Side-chain substitutions in a nanobody directed at a Bacillota exonuclease domain

The target was an exonuclease domain-containing protein from Bacillota.

Target sequence: MNYVALDFETANHSRSSICSVGIAVVEDGNVVERGSWLVRPPGLNFHPFFTRIHGIRAEDVMDEPDFKELWASVLKDYLIGKTVLAHNASFDINVLRYTL

Starting nanobody, numbered sequentially: QVQLVETGGGLVQTGGSLRLSCKASGRTDGLRLAGWFRQAPGKERDFVAKIRLKYGITTYADSVKGRFTISRDNASNMVYLLMNNLKPEDTAVYYCAAAPYSYYNENGRLVYDYWGQGTQVTVSS

Predicted starting complex, target first:
């Protein structure tokens, strides 16, 4: 089974506040790549609760692409034409809709 | 395609200084990260310093804090490592690295897409 698993971290309670995108690429039942990209969320607004969970702060991401740029440059090549599994499908689908 | 070429290595006495330079050429407009690594004989390649190219945010290995300074000149596609108060344990091949995105592998390590061929730094007693 071939698929790509996604997971998002957010800077605050907003669905559009993605600050990290994690992936796992699975080919023939094997994870062939696992990693994550940093993302600059709108306004660089980080709530301490979320930073406490994932360790990402505004200064870590202020020089990073926003989600639209990362999607156009990198992420869509991982996902287009692939089976995509999301850790929280409702959350992840809504994030894509709100940020694209 | 990005190509990185290091210069400025050489032989220096303990307590001396060197400045390493890294010239990036090719499709450099998308680069966001640059860094320096070093590898001594028989050891793994170690992180030295990194700089985020847009805003100039720097990070250093503990072993070089206060002695080494990473900087960049975006107009000339140059990244520098000023090494002061050099010690024999700083002897290594120094590598420049660059990346367009902050991608972390499963070990939590930042992955650099482009690497130079390295320049030797030798610090004599």
């Amino acid at each position: 089974m071939n698929y790509v698993a996604l997971d998002f971290e957010t800077a605050n309670h907003s669905r559009s506040s993605i600050c990290s995108v994690g992936i796992a690429v699975v080919e023939d039942g094997n994870v062939v790549e696992r990693g994550s990209w940093l993302v600059r969320p709108p306004g660089l607004n980080f709530h301490p609760f979320f930073t406490r969970i994932h360790g990402i702060r505004a200064e870590d991401v202020m020089d990073e692409p926003d989600f639209k740029e990362l999607w156009a440059s990198v992420l869509k090549d991982y996902l287009i034409g692939k089976t995509v599994l999301a850790h929280n499908a409702s959350f992840d689908i809504n994030v894509l809709r709100y940020t694209l | 395609q990005v190509q990185l070429v290091e210069t400025g290595g050489g032989l220096v006495q303990t307590g001396g200084s060197l400045r390493l330079s890294c010239k990036a050429s090719g499709r450099t407009d998308g680069l966001r990260l640059a860094g320096w690594f070093r590898q001594a004989p028989g050891k793994e390649r170690d992180f030295v310093a990194k700089i985020r190219l847009k805003y100039g945010i720097t990070t250093y290995a503990d072993s070089v804090k206060g002695r080494f300074t990473i900087s960049r000149d975006n107009a000339s596609n140059m990244v520098y490592l000023l090494m002061n108060n050099l010690k024999p344990e700083d002897t290594a091949v120094y590598y420049c690295a660059a990346a367009p995105y902050s991608y972390y592998n499963e070990n939590g390590r930042l992955v650099y897409d482009y690497w130079g061929q390295g320049t030797q730094v030798t610090v004599s007693s």

All structures and binding effects described here were computed estimates and would require experimental confirmation.

The first step combined p.Leu53Glu and p.Tyr104Gln, and the variant was predicted to perform worse than the parent sequence. In CDR3, Gln104 kept the backbone hydrogen bond to target Ser36 but lost the tyrosine's packing against Leu38. In CDR2, Glu53, like leucine, only grazed target Asp63, while binder Lys54 stopped packing against it. Either substitution could have been responsible.

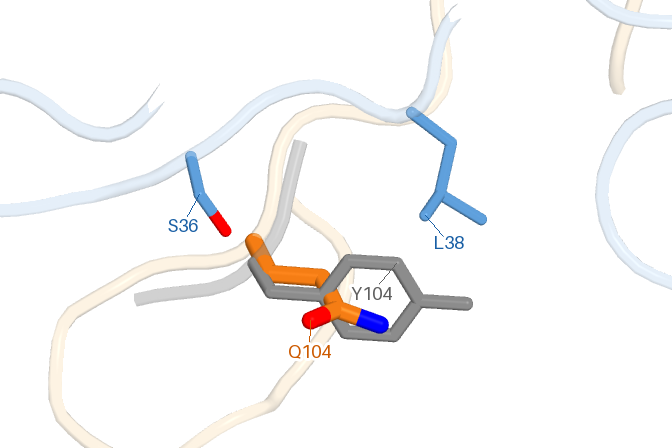
The p.Tyr104Gln substitution beside target Ser36 and Leu38, with the old side chain gray, the new one orange and target residues blue. The close-ups each come from a single predicted structure, whose polar contacts are dashed; the text counts only contacts that most of the models share.

With p.Arg32Gly and p.Tyr103Asp, the nanobody was modelled as a far worse binder and could not be placed reliably. Arg32, in CDR1, had formed a salt bridge with target Glu69 and contacted Asp63 and Pro65. Tyr103 had hydrogen-bonded to target Glu33 and covered Gly35, Ser36 and Trp37. Both side chains were removed at once, so their contributions could not be separated.

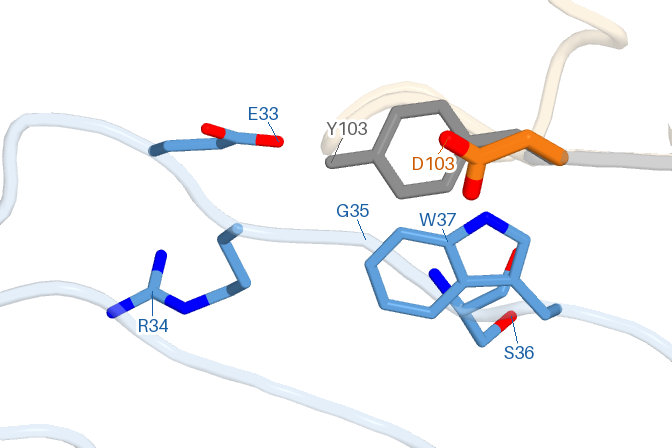
The p.Tyr103Asp variant laid onto the earlier pose, beside target residues Glu33 to Trp37.

According to the structural model, p.Leu53Lys left binding essentially unaffected. Lys53 gained a backbone hydrogen bond to target Asp63 but formed no salt bridge, suggesting that its charge went unused.

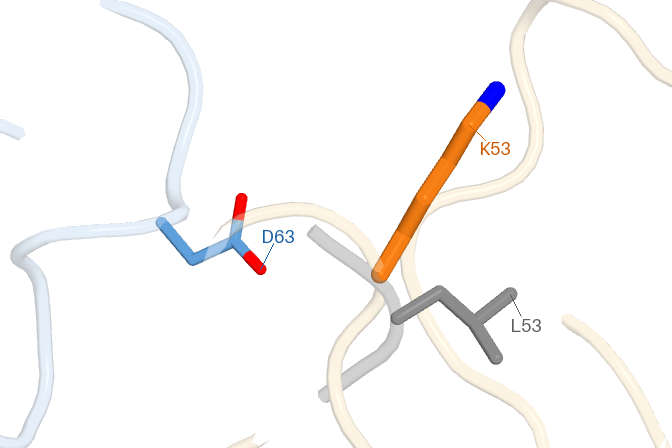
The p.Leu53Lys substitution beside target Asp63.

The CDR3 substitution p.Glu106Asp was predicted to be affinity-neutral. The shorter acid lost the salt bridge to target Arg34 while retaining its packing and backbone hydrogen bond there, so the charge pair appeared dispensable.

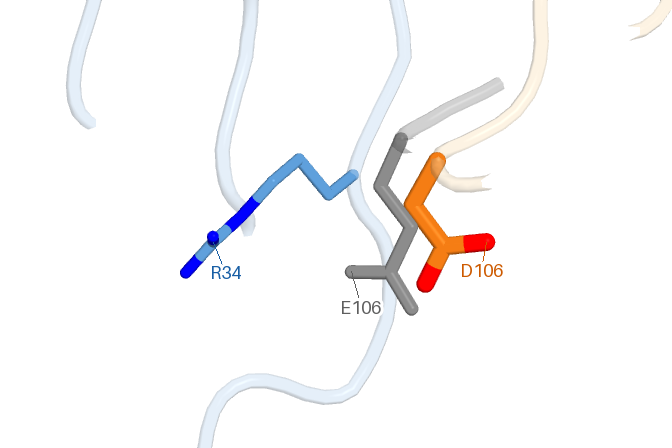
The p.Glu106Asp substitution beside target Arg34.

For predicted binding, p.Leu53Gly was harmful. Position 53 remained marginal to target Asp63, but binder Lys54 again lost its packing against that residue. Glycine may have loosened the loop that presented the lysine.

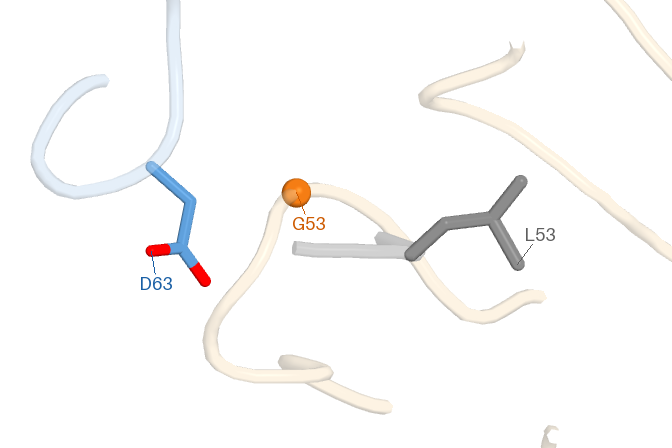
The p.Leu53Gly substitution beside target Asp63, with the old binder laid onto the new pose.

Against the target, the p.Arg52Lys form was computed to outperform the parent sequence, and it was carried forward. This CDR2 lysine preserved the packing on target Asp63 and the salt bridge to Glu64, and added a hydrogen bond to the Asp60 backbone. The slimmer side chain perhaps fitted this acidic loop more easily.

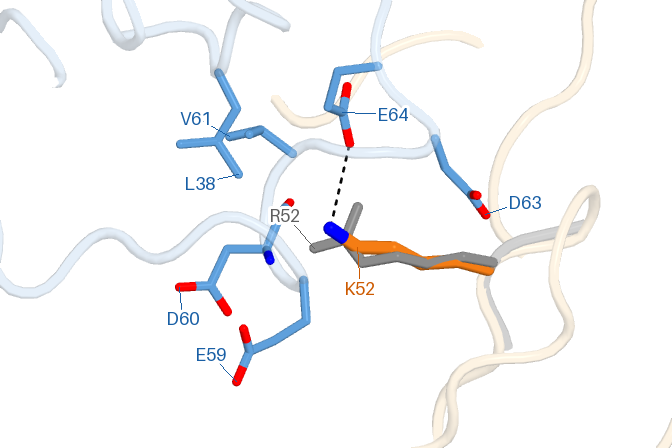
The p.Arg52Lys substitution beside target Asp60, Asp63 and Glu64.

The p.Ser102Leu variant was predicted to be a far worse binder, with no dependable pose. In CDR3, Ser102 had paired its backbone with target Leu38, packed against it and hydrogen-bonded to Glu64. Leucine has no hydroxyl and was probably too bulky for so close an approach.

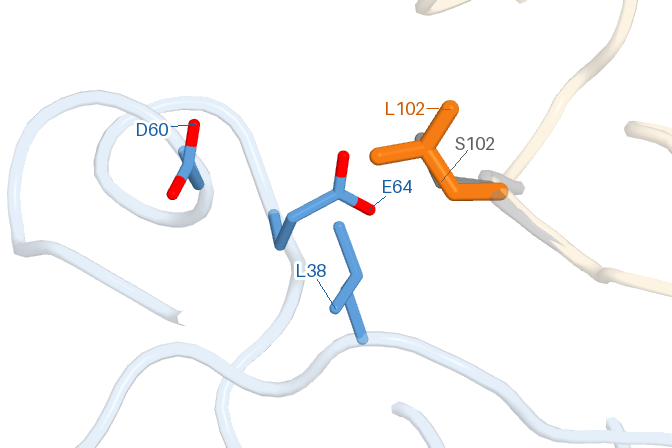
The p.Ser102Leu variant laid onto the earlier pose, beside target Leu38, Asp60 and Glu64.

In the structural model, p.Lys52Tyr sharply decreased binding. Tyrosine still packed on target Asp63, but the Glu64 salt bridge became a hydrogen bond and the bond to Asp60 disappeared. Binder Tyr101 also lost its hydrogen bond to target Ser73, suggesting that the rigid ring disturbed the wider fit.

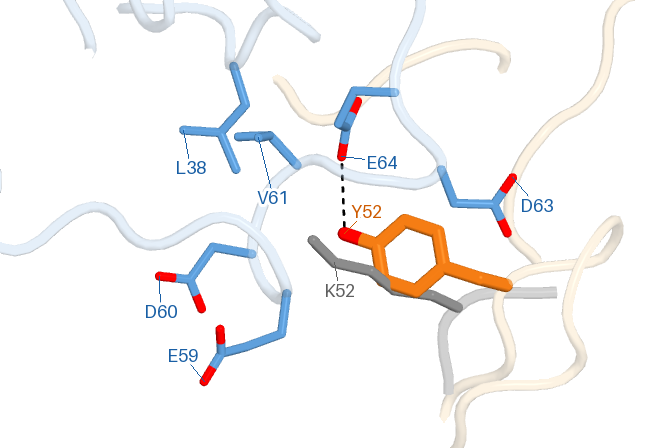
The p.Lys52Tyr substitution beside target Asp60, Asp63 and Glu64.

Together, p.Tyr103Trp and p.Asn105Arg were predicted to be strongly affinity-reducing. Trp103 gave up the hydrogen bond to target Glu33 but extended its packing to Ile23 and Arg34. Arg105 formed a salt bridge with Glu33, where asparagine had hardly reached the target. However, backbone hydrogen bonds from binder Lys54 to target Asp63 and from binder Glu106 to target Arg34 were lost, so the larger side chains may have displaced the loops.

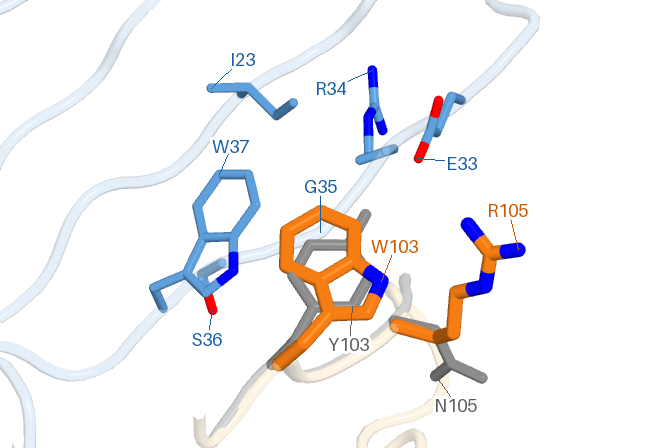
The p.Tyr103Trp and p.Asn105Arg substitutions beside target Ile23 and residues Glu33 to Trp37.

Combining p.Tyr101Phe with p.Tyr103Gln was detrimental to modelled binding. Phe101 retained the CDR3 packing on target Pro65, Leu70, Ser73 and Val74, but could not hydrogen-bond to Ser73. Gln103 lost the bond to target Glu33 and packed only on Trp37, while binder Glu106 lost its backbone bond to target Arg34. Poorer coverage of this strand was one plausible cause.

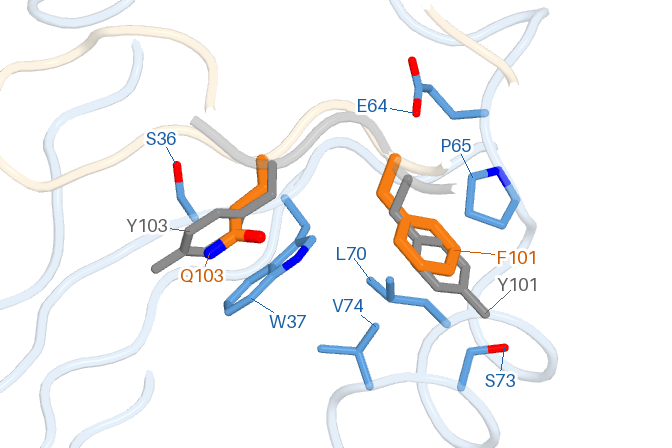
The p.Tyr101Phe and p.Tyr103Gln substitutions beside target Trp37, Pro65, Leu70, Ser73 and Val74.

The p.Tyr55Ser form was predicted to perform better than the parent sequence and replaced it. This CDR2 serine kept the packing on target Met62 and the backbone bond to Asp63, exchanging ring packing on Asp63 for a further hydrogen bond. Binder Lys52 also gained packing on target Asp60. A small hydroxyl may have suited the carboxylate in this arrangement of the loop.

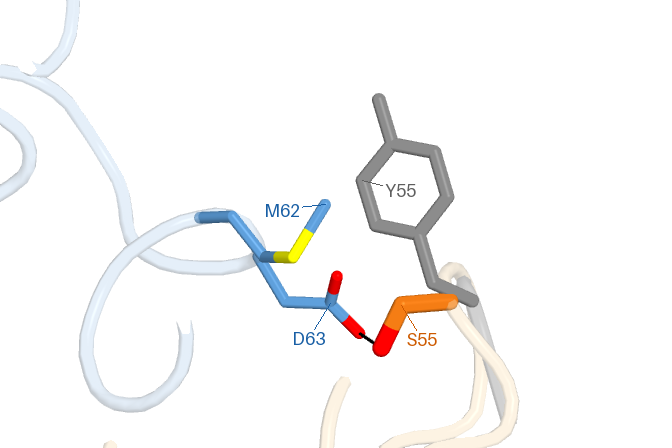
The p.Tyr55Ser substitution beside target Met62 and Asp63.

The variant carrying p.Lys52Gly and p.Ala99Gly was a better binder in the model and became the parent sequence. Gly52 surrendered the lysine's contacts with target Asp60 and scarcely reached Asp63, while position 99 made no stable contact before or after. Binder Leu33 now packed on target Glu64, and binder Leu53 gained a backbone bond to Asp63. Conversely, binder Arg32 lost its bond to the Asp63 backbone and approached the like-charged target Arg40, Lys54 lost its Asp63 packing, and Tyr101 lost its Ser73 bond. These mixed changes did not readily explain the gain, and neither glycine could be credited alone.

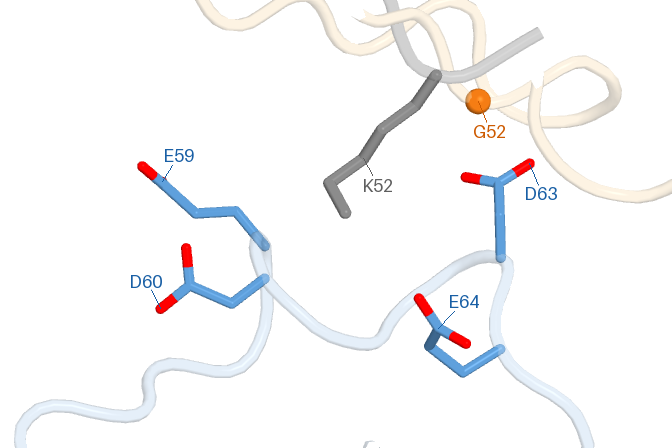
The p.Lys52Gly substitution beside target Glu59, Asp60, Asp63 and Glu64.

According to the model, the reversion p.Ser55Tyr left binding about the same, and serine was retained. Packing on target Asp63 returned in place of the extra hydrogen bond. Serine's earlier advantage therefore seemed to depend on its surroundings, possibly on the lysine formerly at binder position 52.

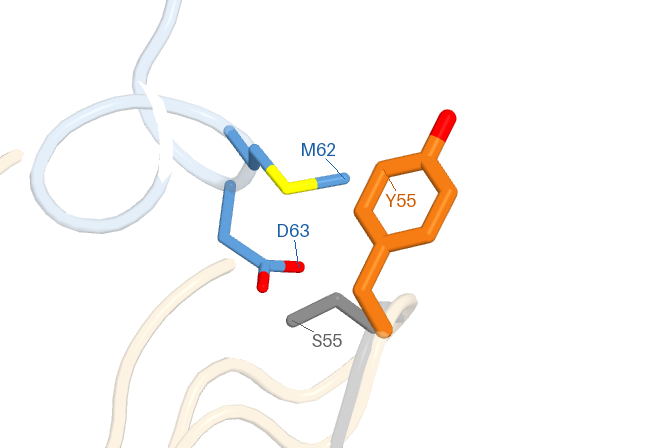
The p.Ser55Tyr substitution beside target Met62 and Asp63.

The pair p.Leu53Arg and p.Ile57Arg was computed to be affinity-neutral. Binder Arg57, in CDR2, kept the packing on target Glu59 and Met62 and added a bond to the Glu59 backbone, but lay near the target's own Arg57. Binder position 53 lost its backbone bond to target Asp63, and Leu33 lost its packing on target Glu64. Gains and losses may have cancelled.

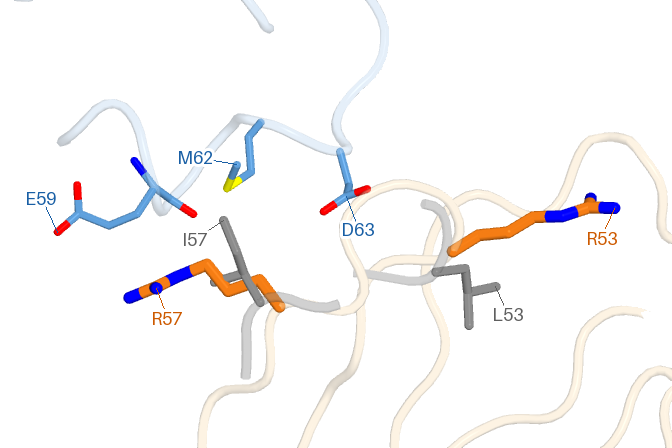
The p.Leu53Arg and p.Ile57Arg substitutions beside target Glu59, Met62 and Asp63.

On its own, p.Tyr101Phe was inconsequential for predicted binding. The ring still packed on target Trp37, Pro65 and Leu70, although its Val74 contact and the bond from binder Tyr103 to target Glu33 were lost. With the Ser73 bond already absent from the parent sequence, the hydroxyl apparently contributed little.

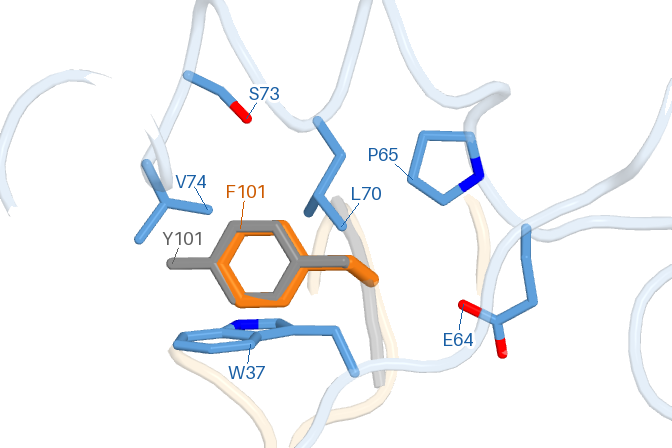
The p.Tyr101Phe substitution beside target Trp37, Pro65, Leu70 and Val74.

The p.Tyr103Leu form was predicted to perform on a par with the parent sequence. Leucine lost the hydrogen bonds to target Glu33 and the Arg34 backbone but still covered Gly35, Ser36 and Trp37. Packing therefore seemed to matter more here than polar contacts.

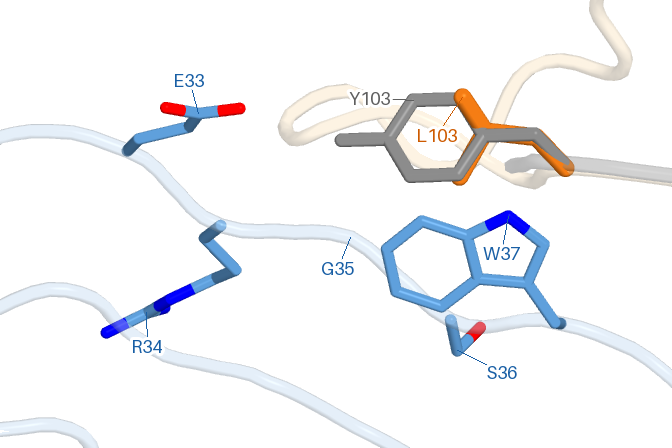
The p.Tyr103Leu substitution beside target residues Glu33 to Trp37.

The best design differed from the start by p.Arg52Gly, p.Tyr55Ser and p.Ala99Gly. It was predicted to bind far better, with a confidently modelled interface.

Final sequence: QVQLVETGGGLVQTGGSLRLSCKASGRTDGLRLAGWFRQAPGKERDFVAKIGLKSGITTYADSVKGRFTISRDNASNMVYLLMNNLKPEDTAVYYCAAGPYSYYNENGRLVYDYWGQGTQVTVSS

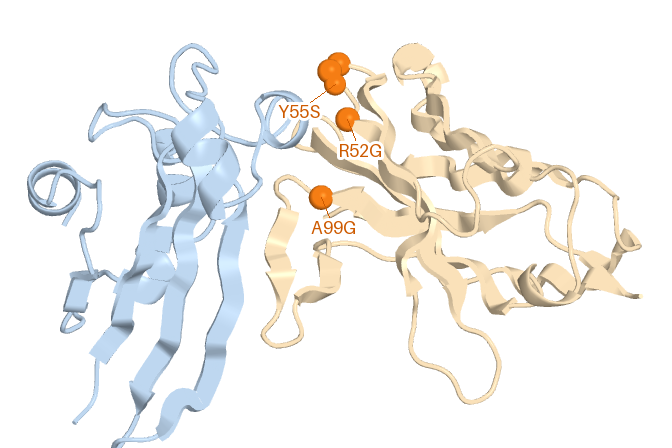
The final complex, with the target pale blue, the binder pale orange and the side chains differing from the start as orange spheres.

Overall, the predictions favored a CDR3 whose backbone, at positions 102, 104 and 106, paired with target Leu38, Ser36 and Arg34. They favored an aromatic ring at 101, a small serine at 102, tyrosine or leucine at 103 and either acid at 106. Tyr104 and Arg32 retained their respective contacts with target Leu38 and Glu69, although neither was tested alone. In CDR2, the preferred design offered backbone hydrogen bonds from positions 53 to 55 to target Asp63, with Ser55 and Ile57 against Met62. Position 52 did best as glycine, alongside Gly99, and otherwise as lysine.

The models disfavored tyrosine at 52, glycine at 53 and leucine at 102. Aspartate, glutamine and tryptophan at 103 were also suspect, though each appeared only with a second substitution. Adding positive charge at 53 or 57 brought no predicted benefit, despite the acidity of the facing target loop.